Mutating a nanobody against a Nocardiopsis ArsR family transcriptional regulator

The target is an ArsR family transcriptional regulator from Nocardiopsis, possibly just one domain of it: MLTSEQRLSAIQRLGRALSDPTRCRLLLALLEGPDYPAGLADRLGLTRQNVSNHLACLRDCGLVHTHARGRQVSYELVDDSLAHALEDLLQVVWGTTQPHETLTPSGEQSRAV

The starting nanobody, numbered sequentially rather than by an antibody scheme, is: QVQLQESGGGLVQAGGSLRLSCTTSGLTSRILVMSWFRQAPGEEREFVGAISLLIDNIDYADSVKGRFTISRDNAKNTFYLQMNSLKTEDTAVYYCAAKVHARTRGERWKYYWGQGTQVTVSS

Co-folded model of the target and the binder:
Amino acid sequence: MLTSEQRLSAIQRLGRALSDPTRCRLLLALLEGPDYPAGLADRLGLTRQNVSNHLACLRDCGLVHTHARGRQVSYELVDDSLAHALEDLLQVVWGTTQPHETLTPSGEQSRAV
Amino acid sequence: QVQLQESGGGLVQAGGSLRLSCTTSGLTSRILVMSWFRQAPGEEREFVGAISLLIDNIDYADSVKGRFTISRDNAKNTFYLQMNSLKTEDTAVYYCAAKVHARTRGERWKYYWGQGTQVTVSS
């Protein structure tokens, strides 16, 4: 049985991880499945070094884990409970946020090539 | 559960354009990725392109890059595939698919598929 201090520490680690926009984008990308630092960097428009540094922080916080695949290392969310929690956070209707104020991948915001 | 319905297929001459629609309904807030696939007779289903809804990323297969464009209309829960400069080898049944965060034990992701819409490109 986890102590009250252990539970508080877990929530605080999550809070620190989520305070950075790049780490948030990485966690959202990993909701889609495991990926490599190079793939995440390409999809998010970031450098591989920046992505790798943030992934290391997420791993050290206990939010992601790694699988070695030869010379490459894939990252994924630590378990299904974290994935469910992240999805539930995205479903929250905040008292000061209106449903249509968030940017979405629409033709207006995602500019077709 | 998510339901998908494709529309907009038809017959078009090579060099022409066509826009496919995929209307979504049900638990659409759990959709992570919307994808287009196609299948020609006797061939395996082939990836065409996808939009990652949480990170605003769009990917295309090399064979359609520069010719096809994915977009969406959130108000209509509709995803589009704009196909320009069509070639006879683009002839196929086109499917939309939704990758959804599944909340069932033992399965993190689930795919839902439309029934497909026929696109025929004549020379």
């Amino acid at each position: 049985m986890l102590t009250s201090e252990q539970r508080l520490s877990a929530i605080q680690r999550l809070g620190r991880a989520l305070s950075d926009p790049t780490r948030c984008r990485l966690l959202l990308a990993l909701l889609e499945g495991p990926d490599y630092p190079a793939g995440l960097a390409d999809r998010l428009g970031l450098t591989r070094q920046n992505v790798s540094n943030h992934l290391a922080c997420l791993r050290d916080c206990g939010l992601v884990h790694t699988h070695a695949r030869g010379r490459q290392v894939s990252y994924e969310l630590v378990d299904d409970s974290l994935a469910h929690a992240l999805e539930d956070l995205l479903q929250v209707v905040w008292g000061t946020t209106q449903p249509h104020e968030t940017l979405t991948p629409s033709g207006e915001q995602s500019r077709a090539v | 559960q998510v339901q998908l319905q494709e529309s907009g297929g038809g017959l078009v001459q090579a060099g022409g354009s066509l826009r496919l629609s995929c209307t979504t309904s049900g638990l659409t807030s759990r959709i992570l990725v919307m994808s287009w696939f196609r299948q020609a007779p006797g061939e395996e289903r082939e990836f065409v392109g996808a939009i990652s809804l949480l990170i605003d990323n769009i990917d295309y297969a090399d064979s359609v890059k520069g010719r096809f464009t994915i977009s969406r209309d959130n108000a209509k829960n509709t995803f589009y595939l704009q196909m320009n400069s069509l070639k006879t080898e683009d002839t196929a049944v086109y499917y939309c698919a939704a990758k959804v965060h599944a909340r069932t034990r033992g399965e993190r992701w689930k795919y839902y598929w439309g029934q497909g819409t026929q696109v025929t490109v004549s020379s």

All structures and binding changes here are computed predictions, not laboratory measurements.

Design 1. S29T in CDR1 plus N57E in CDR2 is predicted to be harmless, but no better. T29 hydrogen bonds to target Q91, which serine only grazed. E57 keeps the asparagine's packing against target R43 and adds a salt bridge, and binder S52 also reaches R43 as the pose shifts. The contacts don't explain why these additions bring no gain. The starting design stays.

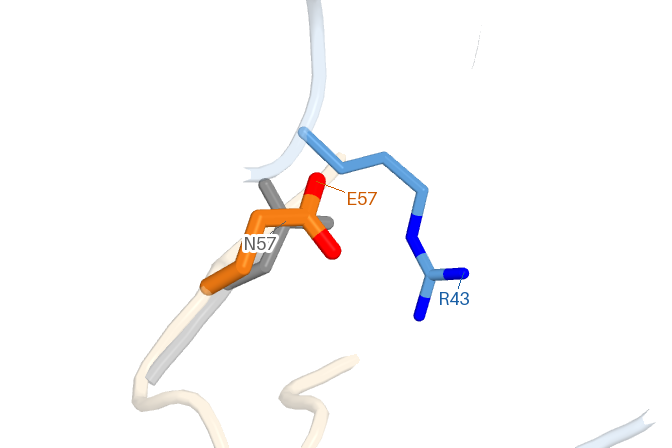
N57E beside target R43, with the old side chain in gray, the new one in orange and target residues in blue. Each close-up shows one of several predicted models, with close polar atoms joined by dashes; only those that persist from model to model count as bonds in the text.

Design 2. With L54I in CDR2 and R108Q in CDR3, predicted affinity decreases sharply. L54 had packed against target L28 and L90, while R108 lay against D80 and A83 and formed a salt bridge with D80. Isoleucine branches closer to the backbone and glutamine has no charge, so either could be responsible, but there is no reliable pose to inspect. Neither is kept.

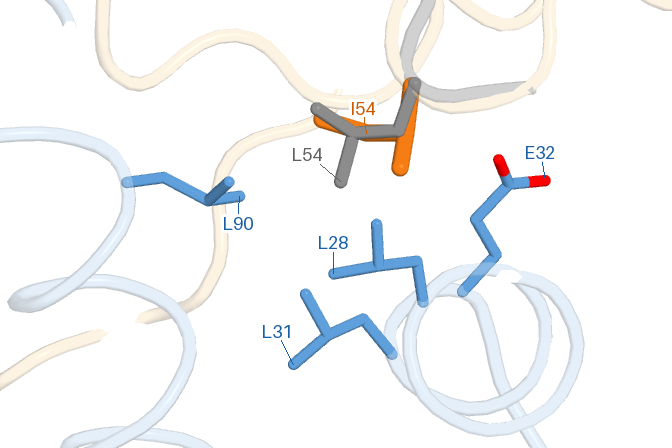
L54I with target L28, L31, E32 and L90.

Design 3. L32Y in CDR1, together with H101R and A102I in CDR3, is predicted to destabilize the complex severely. Binder L32 had rested on target L31 and E32. H101 had packed along the helix carrying A83, H84 and E87, hydrogen bonding to E87, while A102 only brushed H84. All three replacements are larger, so crowding is plausible, though the variant cannot be placed with confidence. It is dropped.

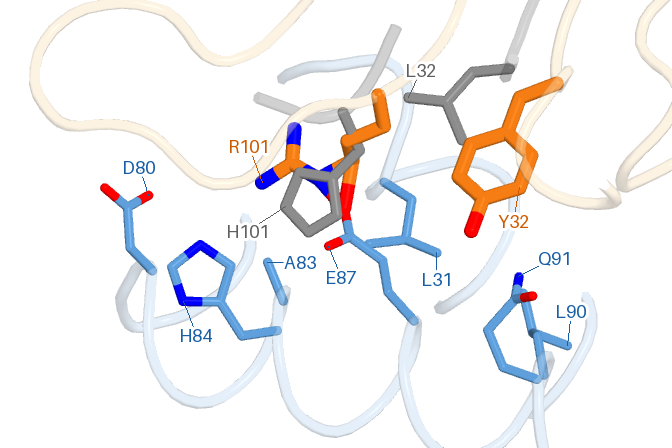
H101R and L32Y near target L31, A83, H84, E87 and L90.

Design 4. The CDR2 pair L53F and I55Y underperforms badly in silico. L53 had no consistent target contact, whereas I55 sat among target L28, A29, R43 and L44. A tyrosine ring may be too bulky for that site, but with two mutations and no dependable pose, this is a guess. The starting design remains the best so far.

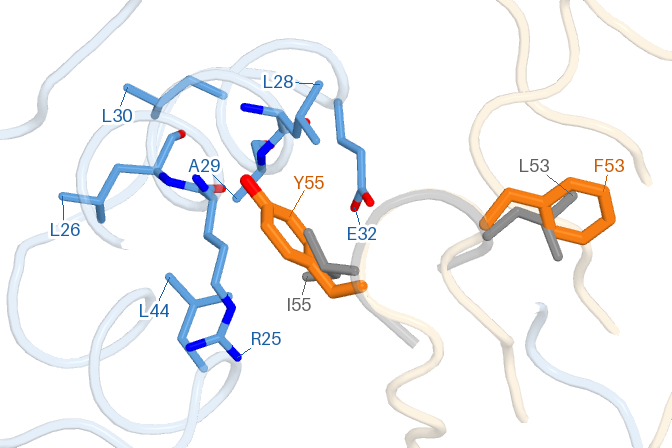
I55Y and L53F laid onto the earlier design's pose, near target R25, L28, A29 and L44.

Design 5. R30V, alone in CDR1, is predicted to be helpful. Arginine had packed against target E87 and formed a salt bridge with it. Valine gives up the charge pair but packs on both E87 and Q91, and its backbone hydrogen bonds to E87. Binder R108 also gains a salt bridge with target E76. The compact side chain may let the loop settle against the helix. This becomes the best design so far.

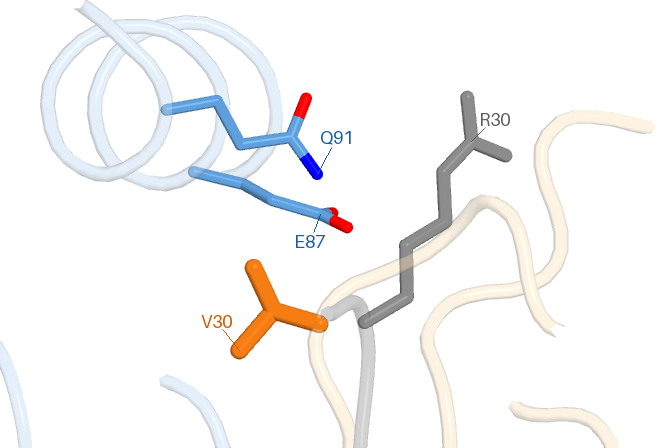
R30V with target E87 and Q91.

Design 6. When V30R is combined with L54M and N57D, the modelled interface improves. R30 recovers its salt bridge with target E87. Flexible M54 lies against target L28 and E32, where leucine touched L28, L31 and L90. D57 still packs on target R43 but trades a hydrogen bond to its backbone for a salt bridge. Binder I55 moves from target L28 toward R25, and R108 loses E76. Since V30R undoes a favorable mutation, the gain probably comes from CDR2, though its two mutations cannot be separated. All three carry forward.

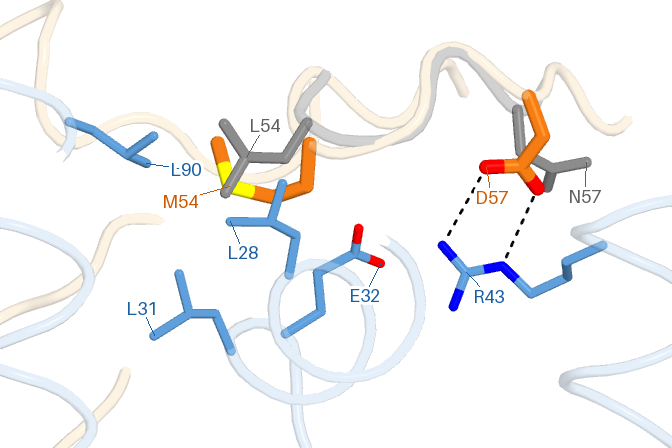
L54M and N57D with target L28, L31, E32, R43 and L90.

Design 7. Predicted affinity increases with D56Y in CDR2 and H101F in CDR3. F101 keeps the histidine's packing on target A83, H84 and E87, loses the hydrogen bond to E87, and reaches L31 as the pose shifts. A nonpolar ring plausibly suits the patch formed by L31 and A83. Neither residue at position 56 makes steady target contact, but an indirect contribution remains possible. Both mutations join the best design so far.

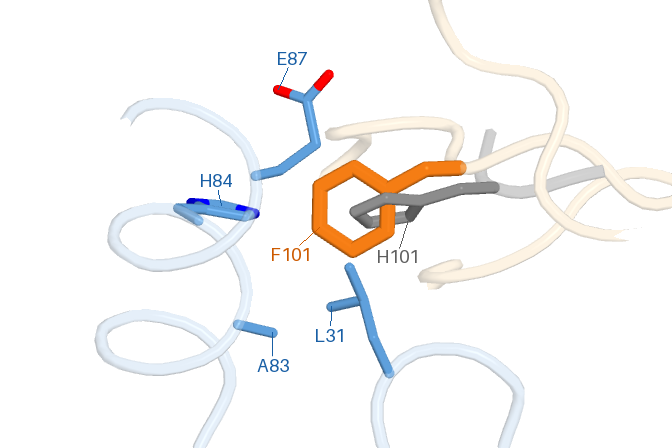
H101F with target L31, A83, H84 and E87.

Design 8. L32F with D57N is predicted to be very harmful. F32 touches target E32 but no longer L31, and neutral N57 packs on target R43 without the salt bridge. In the shifted pose, binder F101 loses A83, and binder W109 loses both its hydrogen bond to the L31 backbone and its packing on E32. The larger ring may be displacing its neighbors, on top of the lost charge pair. Design 7 stays.

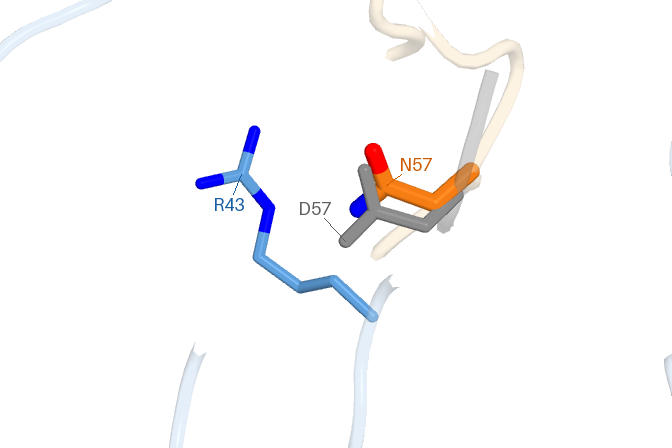
D57N beside target R43.

Design 9. After Y56D, D57K and F101G, the modelled interface deteriorates greatly. Position 56 still has no steady contact. K57 puts a positive charge where aspartate paired with target R43, and hardly reaches it. Glycine removes the ring that covered target L31, A83, H84 and E87, leaving only a faint touch on E87. Charge repulsion and lost packing are both likely costs, and none of these mutations is kept.

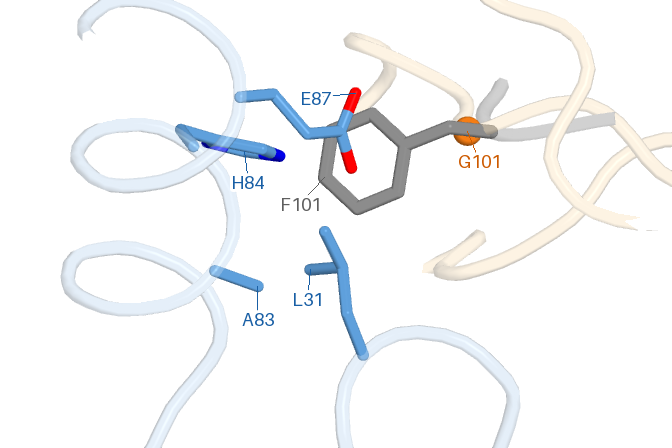
F101G with target L31, A83, H84 and E87.

Design 10. L32I plus D57S falls far short of the best design so far in silico. Like phenylalanine, I32 retains target E32 and loses L31, despite being the same size as leucine. S57 offers target R43 a hydrogen bond in place of a salt bridge. The pose shifts, taking binder M54 off L90 and F101 off A83. Shape at 32 and charge at 57 may both matter, so far inseparably. The pair is discarded.

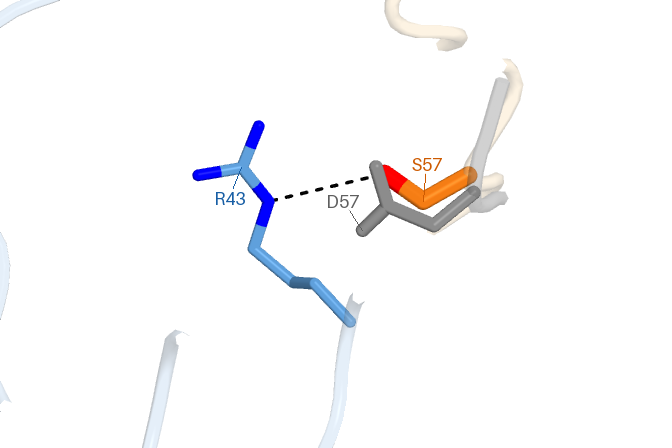
D57S beside target R43.

Design 11. The combination S29R, I55L and R108S is predicted to destabilize the complex. R29 keeps its backbone hydrogen bond to target Q91 and adds packing there. L55 holds on to target R25 and A29 but loses R43. Short, neutral S108 hydrogen bonds to target D80, without the arginine's salt bridge or its packing on D80 and A83. These losses seem to outweigh the additions, which include a salt bridge from binder R30 to target D88. Design 7 stands.

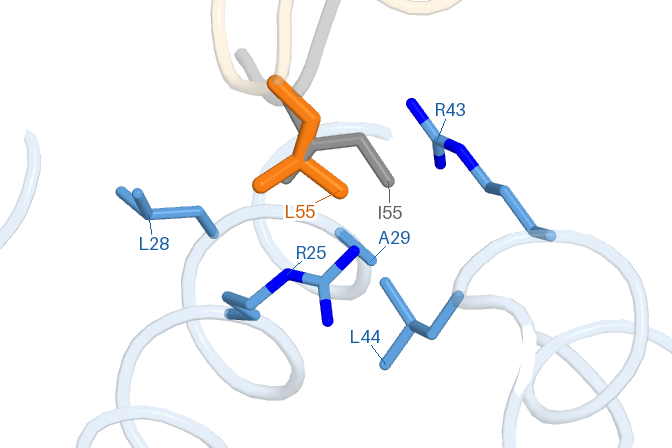
I55L with target R25, L28, A29, R43 and L44.

Design 12. With Y56L, F101H and R103H, predicted affinity decreases. L56, like tyrosine, has no lasting target contact. H101 hydrogen bonds to target H84 but gives up L31. R103 had formed salt bridges with target E87 and D88 and a hydrogen bond to the H84 backbone, whereas H103 packs on H84 and D88 and hydrogen bonds only to D88. A shorter, mostly neutral histidine is probably a poorer partner for two acids, though the blame may be shared. Nothing carries forward.

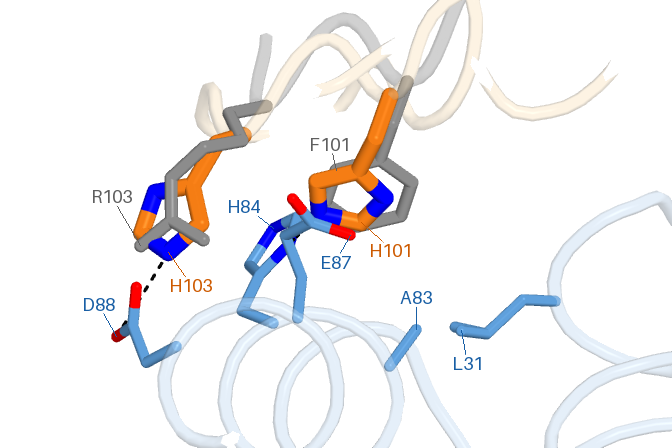
F101H and R103H with target L31, A83, H84, E87 and D88.

Design 13. I55Y by itself is predicted to be severely harmful. Isoleucine had fitted against target R25, A29 and R43, and the tyrosine variant yields no trustworthy pose. This isolates a mutation from design 4, albeit in a newer background, and supports the idea that the site lacks room for a large polar ring. I55 stays.

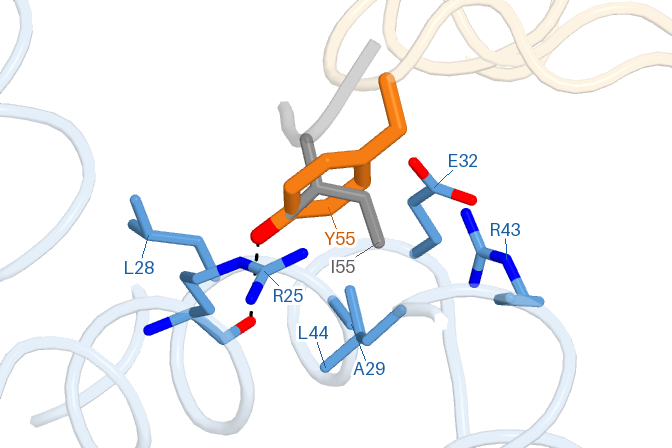
I55Y with target R25, L28, A29, E32, R43 and L44.

Design 14. L32R, Y56I and R108K together bring a steep drop in predicted affinity. Arginine puts a long, charged side chain where leucine packed on target L31 and E32. Lysine preserves the charge that paired with target D80, but lacks arginine's flat, multiply hydrogen-bonding tip. Y56 had no steady contact to lose. Without a credible pose the cause is unresolved, and all three are rejected.

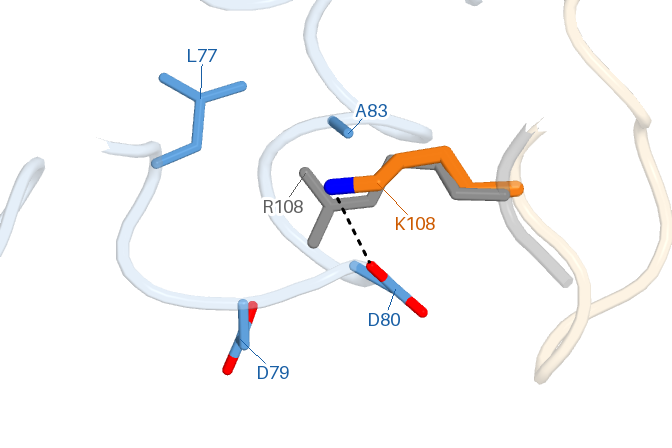
R108K with target L77, D79, D80 and A83.

Design 15. The single mutation L32H underperforms in silico. Histidine keeps target L31 and hydrogen bonds to E87, but loses E32. As the pose shifts, binder M54 loses target E32 and L90, and F101 loses L31. The new polar contact apparently cannot repay the disturbed packing. Leucine, the only residue at this position seen touching both L31 and E32, is retained.

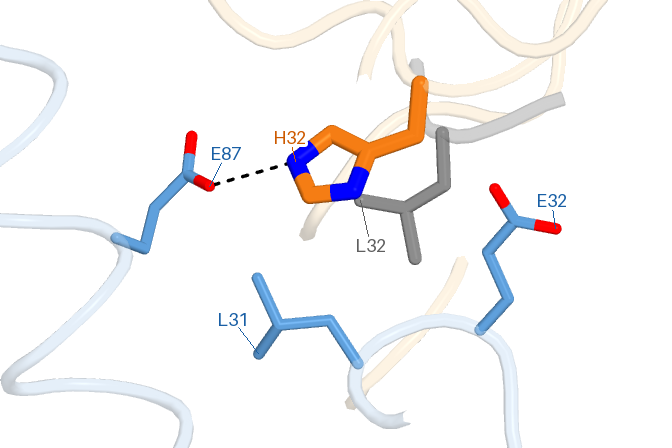
L32H with target L31, E32 and E87.

Design 16. S52D in CDR2 with R108K is predicted to destabilize the complex drastically. S52 had hydrogen bonded to target E32, so aspartate would put two negative charges close together. Lysine again replaces the arginine paired with target D80. No convincing pose emerges, and either mutation could be responsible. Neither is kept.

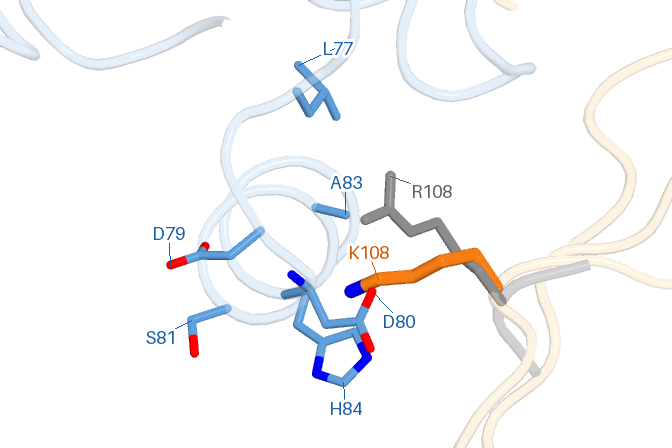
R108K laid onto the earlier design's pose, near target D79, D80, A83 and H84.

The best overall is design 7, which differs from the start by L54M, D56Y, N57D and H101F. It far outperforms the start in silico, although its modelled interface is only moderately confident.

Final sequence: QVQLQESGGGLVQAGGSLRLSCTTSGLTSRILVMSWFRQAPGEEREFVGAISLMIYDIDYADSVKGRFTISRDNAKNTFYLQMNSLKTEDTAVYYCAAKVFARTRGERWKYYWGQGTQVTVSS

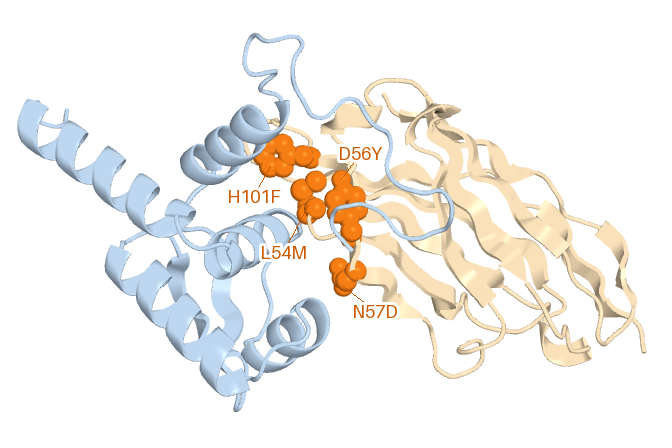
The whole final complex, with the target in pale blue, the binder in pale orange and side chains that differ from the start as orange spheres.

The predictions favor well-fitted nonpolar side chains at the center of this interface: binder L32 on target L31 and E32, M54 on L28, E32 and L90, I55 on R25, A29 and R43, and F101 on L31, A83, H84 and E87. Target E32 is also held by binder S52, V33, K99 and W109, the last three of which were never varied.

Around that center, the predictions favor complementary charges: aspartate at binder 57 for target R43, arginine at 103 for E87 and D88, and arginine at 108 for D80. These preferences, like those for M54 and F101, rest on combined mutations. A salt bridge is no guarantee of gain, since the design with E57 made no headway and valine outperformed arginine at 30 in a direct comparison.

The clearest things to avoid are tyrosine at 55 and histidine at 32, each predicted to be harmful alone. Every other replacement of L32 or R108 also appeared in a design with lower predicted affinity, as did stripping the ring from 101 or placing like charges opposite target R43 or E32.